Side-chain replacements in a minibinder against cell wall galactomannoprotein

The target was cell wall galactomannoprotein.

Target sequence: MKFAGLALLAIPGAHALVLPRDNALPKCLNDVTASINHLDDAARSFDGNITPVVEATDGVTATIQRCQTIVDNSEPIGLSLAVALLKPVQDLDKRAKNLFNDVKDKVDDVKKARQCGVTRNKLGALSSVGRGLTQTIVNKISSGMAKNIAKRYAEEIEKLLAKSQDLFAVGHCDDLE

Starting binder: SEEEEFRELYRRLKRILKVIVEFLEKMAKKTGGEERRKYERAFRVGKELLKALLEGGRDRAVFRKILRKFEELFP

Predicted starting complex, target first:
């Protein structure tokens, strides 16, 4: 670091290219993705007992909240770190879309189990913390170009959350007596 | 070493420019009107910078010029 830092400063603007080595942000995003995969497994295995799905959903919610705290406490996200976060963000987006499709395929089973209200409640909580994490990351980015890129991913995540909430909205998924 | 540090800076700028160029191309295709024209101009400039980097960015003087222009165009 000492010698590398001095040499790098001899090139104007080079500090924008420095990547912190022990940054927790890629890891916490990957942890969210892992929790989403666990929820996907529970959703695919849904057999009428909602308990595993609820527990996995709570796991995703908690992991997102933990990651939001890490981002809140971090230094501003410069361009080099933002680019390093692109792969974790793309992986998360891909797995979230996969989860949406698997959950969509289970809506009728949720209806038959009379679990629409429970699912809607948990999805609302998950969506709330998901939006919070997204906003926190975007706000932390110091590079204008990186912030614009991040805003586009945030828009895609918002669309996905909205589509998910619509699946279980009152009128689409109702618990009948 | 200084040479390895410079090679790392080169690799990082190359990756950053590729990401930016890809993003700008996607946005130009998704937008219209004045917003599209802004993205198209930025895309062309980003492509020119990436090409300059690939062709001569291993020369420190050329790299410095590219980095300076990059910082002006994509703050």
């Amino acid at each position: 670091m000492k010698f590398a830092g001095l040499a790098l400063l001899a090139i104007p603007g080079a500090h924008a290219l420095v990547l912190p080595r022990d940054n927790a942000l890629p890891k916490c995003l990957n942890d969210v993705t892992a929790s989403i995969n666990h929820l996907d497994d529970a959703a695919r295995s849904f057999d009428g007992n909602i308990t595993p799905v609820v527990e996995a959903t709570d796991g995703v919610t908690a992991t997102i909240q933990r990651c939001q705290t890490i981002v809140d406490n971090s230094e501003p996200i410069g361009l080099s770190l933002a680019v390093a976060l692109l792969k974790p963000v793309q992986d998360l987006d891909k797995r979230a879309k996969n989860l949406f499709n698997d959950v969509k395929d289970k809506v009728d089973d949720v209806k038959k189990a009379r679990q629409c209200g429970v699912t809607r409640n948990k999805l609302g909580a998950l969506s709330s913390v998901g939006r919070g994490l997204t906003q926190t990351i975007v706000n932390k980015i110091s590079s204008g170009m990186a912030k614009n890129i991040a805003k586009r991913y945030a828009e895609e995540i918002e669309k996905l959350l909205a589509k998910s909430q619509d699946l279980f909205a009152v009128g689409h998924c109702d618990d009948l007596e | 070493s200084e040479e390895e540090e410079f090679r790392e800076l080169y690799r990082r700028l190359k990756r950053i420019l590729k990401v930016i160029v890809e993003f700008l191309e996607k946005m130009a295709k998704k937008t219209g009107g004045e917003e599209r024209r802004k993205y198209e101009r930025a895309f062309r400039v980003g492509k020119e910078l990436l090409k300059a980097l690939l062709e001569g960015g291993r020369d420190r003087a050329v790299f410095r010029k590219i980095l300076r222009k990059f910082e002006e165009l994509f703050p």

All structures and changes in binding described here came from computation, and none was measured.

In simulations for step 1, the p.Glu2Ala/p.Arg12Ala variant was predicted to bind less favorably than the starting design. In the binder's first helix, Glu2 had made no steady target contact, while Arg12 had hydrogen-bonded to the backbone of target Leu17 and rested against Leu19. The variant could not be placed reliably. Losing the arginine seemed the likelier cause, though the replacements were not separated.

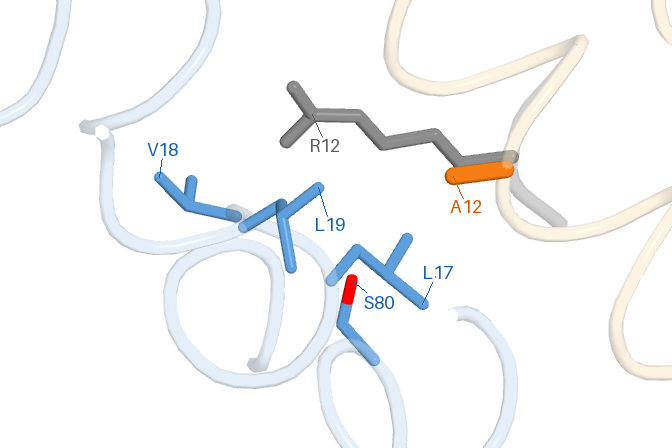
Replacement p.Arg12Ala near target Leu17, Val18 and Leu19, with the old side chain gray, the new one orange and target residues blue. Each close-up shows one of several predicted models, with close polar atoms joined by dashes; the discussion ignores those that don't recur across predictions.

Following p.Arg12Gln in step 2, the complex showed impaired predicted binding and no dependable pose. Glutamine can donate hydrogen bonds, but it is shorter than arginine and may have missed the backbone of target Leu17 in this setting. The starting design was retained.

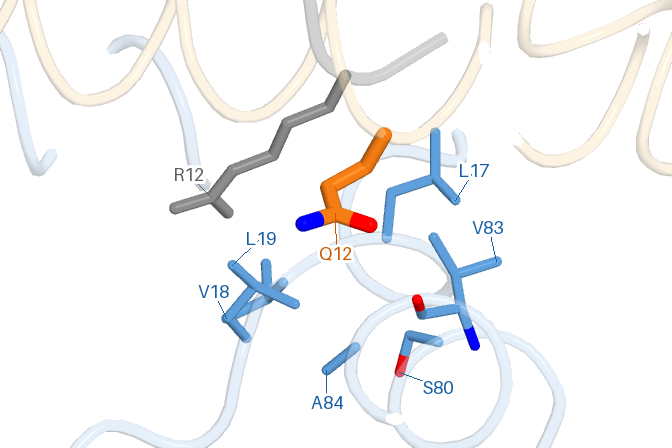
Replacement p.Arg12Gln beside target Leu17, Leu19, Val83 and Ala84.

Step 3 assessed p.Tyr39Asp, and the computed verdict was detrimental. Binder Tyr39, in the second helix, had no steady target contact, and the variant's placement was uncertain, so contacts did not explain the result. Aspartate, a poor helix former, may have unsettled the binder itself.

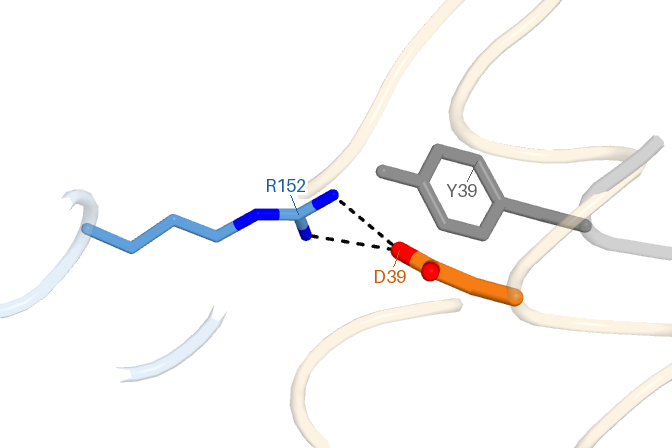
Replacement p.Tyr39Asp, shown with target Arg152.

Step 4 examined p.Phe23Tyr/p.Phe70Tyr, which greatly diminished predicted binding. Binder Phe23, in the first helix, had lain against target Met145, Asn148, Ile149 and Arg152, and binder Phe70, in the third, against target Leu79. No reliable pose emerged. Burying a hydroxyl without a partner may have been costly at either site.

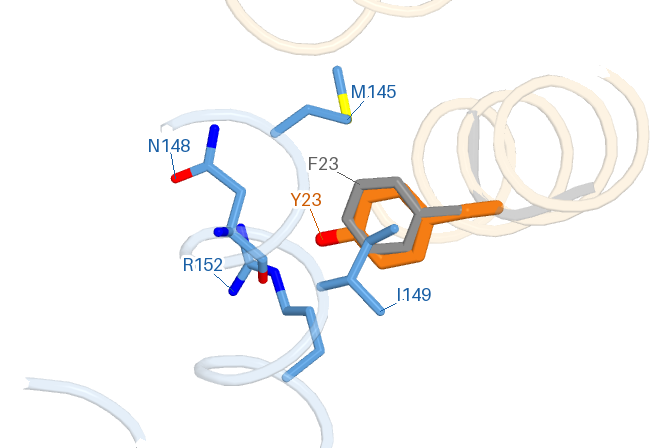
Replacement p.Phe23Tyr laid onto the earlier pose, with target Met145, Asn148, Ile149 and Arg152.

In step 5, p.Ile16Tyr/p.Phe74Met was predicted to be strongly favorable for binding. In the first helix, binder Ile16 had touched target Leu79 and Val83, whereas tyrosine met Val83 and Leu86. In the binder's terminal loop, Phe74 had touched only target Met145, whereas methionine also reached Leu79 and Ala146, perhaps because its flexible chain fitted that nonpolar patch better. The pose shifted, moving binder Arg12 from target Leu19 to Ala84, and binder Arg15 from target Val83 to Leu86. Neither replacement could be credited alone, and the variant became the best design so far.

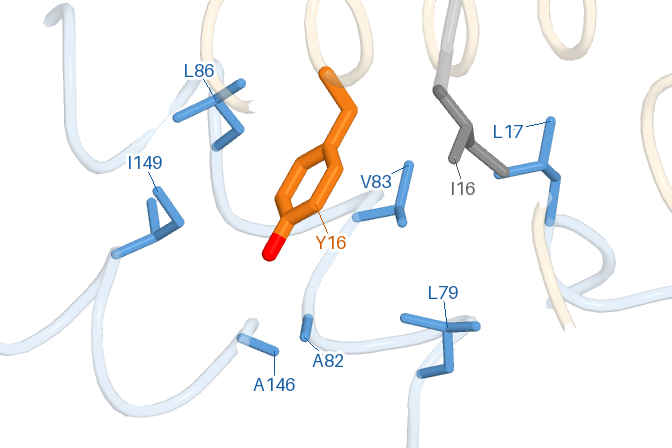
Replacement p.Ile16Tyr among target Leu79, Val83, Leu86 and Ile149.

In step 6, calculations indicated that p.Arg12Gln/p.Lys26Asp favored complex formation. Binder Lys26, in the first helix, had put a positive charge near target Arg152, and aspartate turned that repulsion into a salt bridge. Binder Gln12 stayed against target Ala84 but lacked the hydrogen bond to Leu17. Binder Glu5 and Leu9 gained contact with target Leu19, though binder Lys30 now lay near target Arg152. Because glutamine alone had hurt in step 2, the salt bridge was the likelier source of the gain, although the backgrounds differed. Both replacements were carried forward.

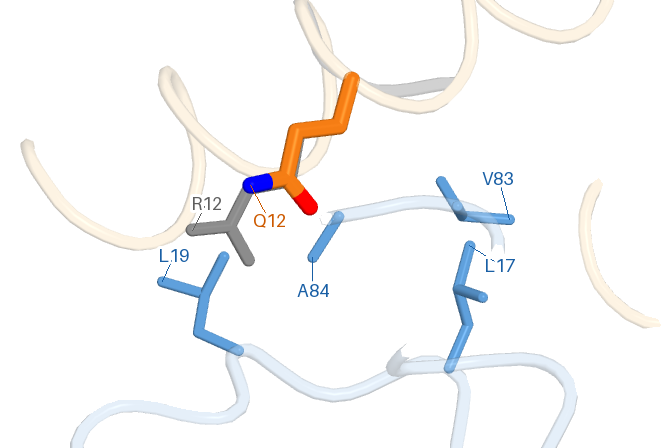
Replacement p.Arg12Gln with target Leu17, Leu19, Val83 and Ala84.

In simulations for step 7, the p.Glu5Gln/p.Gln12Val variant was predicted to bind far less favorably than the best design so far. Binder Glu5, early in the first helix, had touched target Leu19 and formed a salt bridge with Arg21. The neutral glutamine instead met target Met1, Phe3 and Ala4, hydrogen-bonding to the backbone of the latter two. Binder Val12 lost target Ala84 and only grazed the surface. Either loss could have contributed.

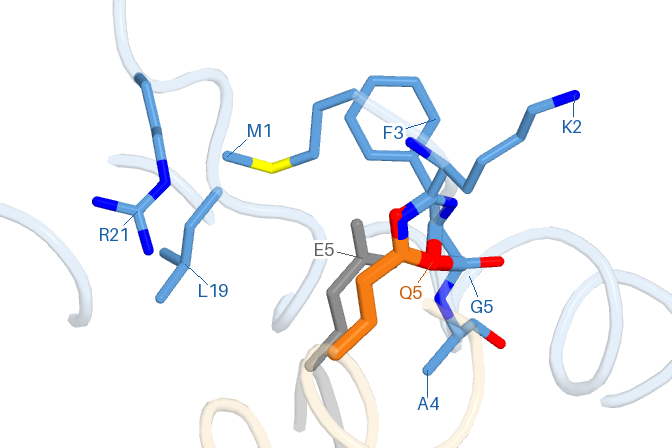
Replacement p.Glu5Gln with target Met1, Phe3, Ala4, Leu19 and Arg21.

Following p.Phe6Asp/p.Arg15Gly in step 8, the modelled complex showed severely impaired binding. Binder position 6 had no lasting target contact with either side chain. Binder Arg15 had stretched along target Leu86, Lys87 and Gln90, hydrogen-bonding to the last, while glycine scarcely reached Leu86. The pose shifted, and binder Leu13 and Phe70 left target Leu17. Both replacements may also have weakened the first helix.

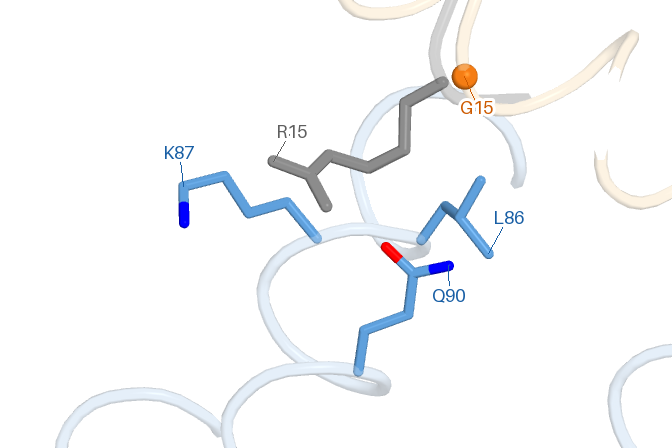
Replacement p.Arg15Gly beside target Leu86, Lys87 and Gln90.

Step 9 assessed p.Glu5Lys/p.Tyr16Leu, and the computed verdict was strongly detrimental. With no trustworthy pose, only the old contacts offered clues. Lysine would have put a like charge where binder Glu5 paired with target Arg21, and leucine removed the ring lying against target Val83 and Leu86.

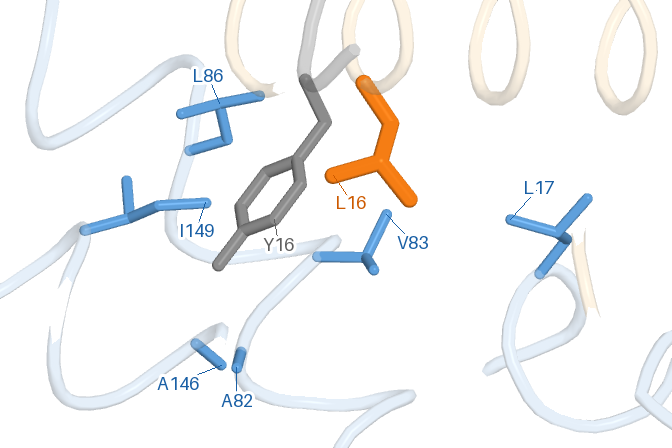
Replacement p.Tyr16Leu among target Ala82, Val83, Leu86 and Ile149.

Step 10 examined p.Leu9Thr/p.Arg64Tyr, which left predicted binding essentially unaffected. At position 9 of the binder's first helix, the smaller threonine kept target Leu17 but lost Leu19, which binder Glu5 also left. In the third helix, binder position 64 traded target Ile11 for His15. The effects may have been small or may have cancelled, and neither replacement was kept.

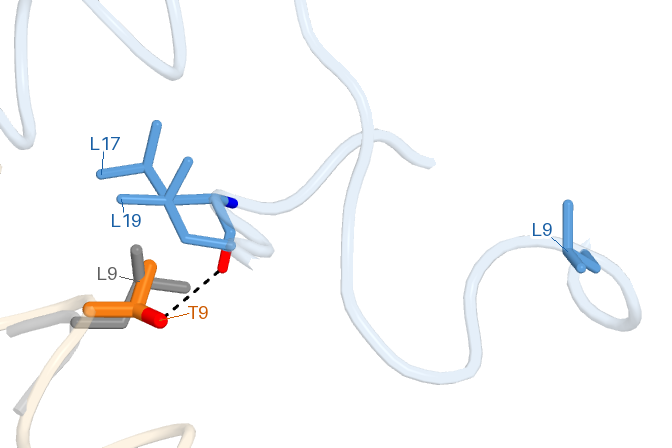
Replacement p.Leu9Thr near target Leu17 and Leu19.

In step 11, p.Leu13Val/p.Glu71Ile was predicted to be unfavorable for binding. Binder Leu13, in the first helix, had rested on target Leu17, while the shorter valine merely brushed target Val83. In the third helix, binder Ile71 settled against target Leu17, which glutamate had only skimmed. That apparently did not make up for the losses, which included binder Glu5 and Leu9 leaving target Leu19, and binder Phe70 leaving target Leu79.

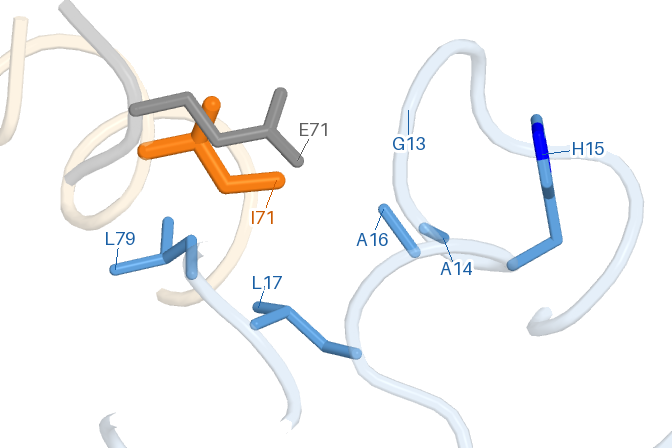
Replacement p.Glu71Ile with target His15, Ala16, Leu17 and Leu79.

In step 12, calculations indicated that p.Arg64Pro/p.Glu71Leu strongly disfavored complex formation. Binder Pro64 still touched target Ile11, and binder Leu71, like the glutamate, made only glancing contacts. The same contacts with target Leu19 and Leu79 disappeared as in step 11. Proline lacks a backbone amide hydrogen and may also have distorted the third helix.

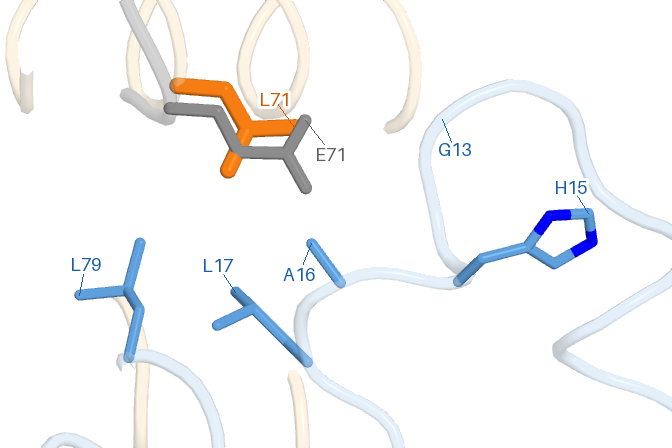
Replacement p.Glu71Leu near target Gly13, Ala16, Leu17 and Leu79.

In simulations for step 13, the p.Leu67Ala variant was predicted to bind more favorably than the best design so far. Alanine, in the binder's third helix, kept the leucine's contact with target Leu17. Binder Glu71 gained a hydrogen bond to that residue's backbone and a contact with target Leu79. Binder Leu9 reached target Val18, while binder Arg64 left target Ile11. The smaller side chain plausibly gave the target loop room to settle. The replacement was carried forward.

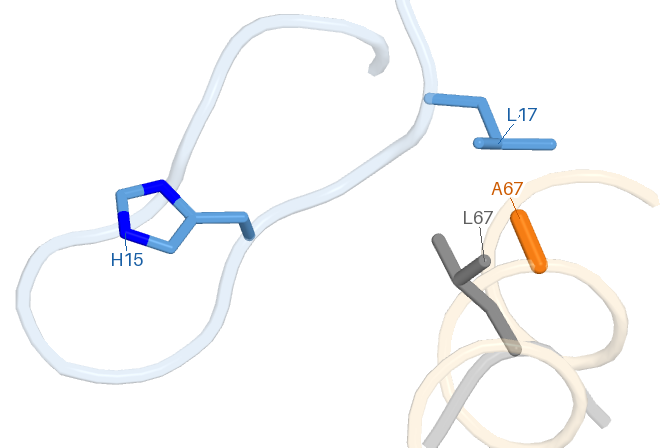
Replacement p.Leu67Ala beside target His15 and Leu17.

Following p.Gln12Val/p.Leu13Ile in step 14, the complex showed greatly impaired predicted binding. Binder position 12 moved from target Ala84 to Leu19 and Val83, while binder Ile13 kept target Leu17. The pose shifted, parting binder Glu5, Leu9 and Ile20 from target Leu19, Val18 and Ile149, respectively. Adjacent beta-branched residues may have suited the helix poorly. Valine at position 12 had also accompanied the large decline in step 7, but was never tested alone.

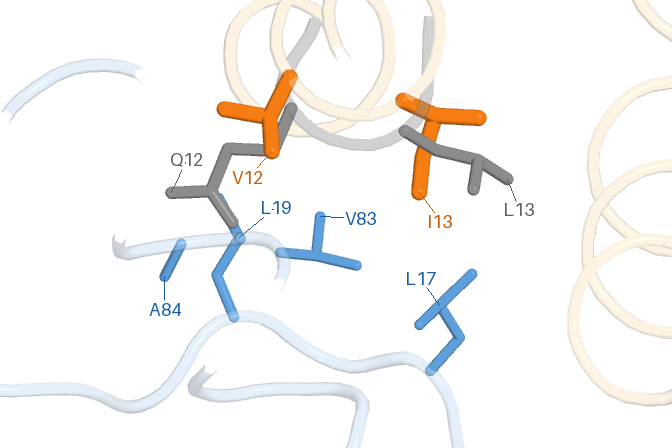
Replacements p.Gln12Val/p.Leu13Ile with target Leu17, Leu19, Val83 and Ala84.

In step 15, p.Ile20Leu was predicted to be strongly unfavorable for binding. Binder Ile20, in the first helix, had nestled against target Met145 and Ile149, whereas leucine met target Val83 in a shifted pose. Binder Glu5 lost its salt bridge with target Arg21, and binder Glu5 and Glu8 both left target Leu19. Since the two side chains are similarly hydrophobic isomers, shape probably made the difference.

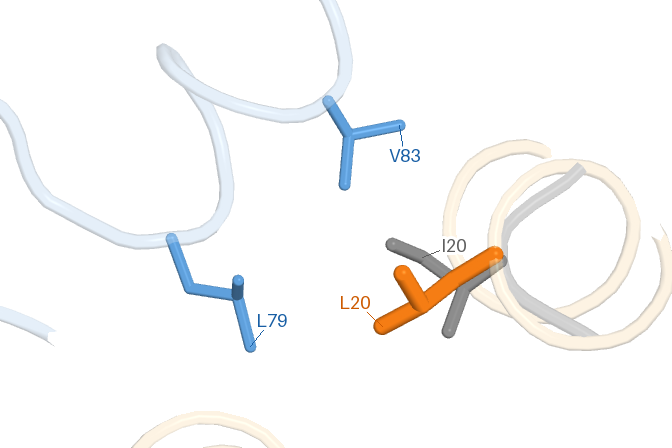
Replacement p.Ile20Leu near target Leu79 and Val83, with the old binder laid onto the new pose.

The best design overall came from step 13 and carried p.Arg12Gln/p.Ile16Tyr/p.Lys26Asp/p.Leu67Ala/p.Phe74Met. Its interface was modelled with confidence, and its predicted binding was far better than that of the start.

Final binder: SEEEEFRELYRQLKRYLKVIVEFLEDMAKKTGGEERRKYERAFRVGKELLKALLEGGRDRAVFRKIARKFEELMP

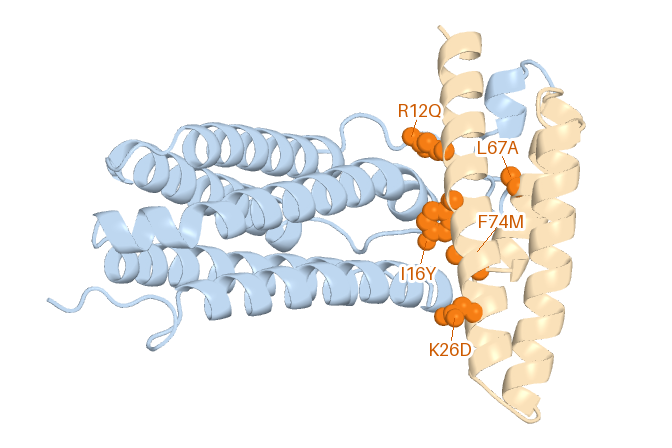
The whole final complex, with the target pale blue, the binder pale orange and side chains that differ from the start as orange spheres.

The predictions favored a nonpolar binder face over target Leu79, Val83, Leu86, Met145 and Ile149, supplied by binder Tyr16, Val19, Ile20, Phe23, Phe70 and Met74, with Tyr16 and Met74 supported as a pair. Against the target loop around Leu17, they favored binder Leu13 and a small residue at position 67. Around this core, the preferred design paired acidic binder Glu5 and Asp26 with target Arg21 and Arg152, and hydrogen-bonded binder Arg15 to target Gln90 and binder Glu71 to the target loop's backbone.

The predictions disfavored leucine at binder position 20, aspartate at 39 and, in the starting background, glutamine alone at 12. On the weaker evidence of paired replacements, they also argued against adding hydroxyls at 23 and 70, losing the acids at 5 and 71, beta-branching at 12 and 13, and placing glycine or proline in the contacting helices.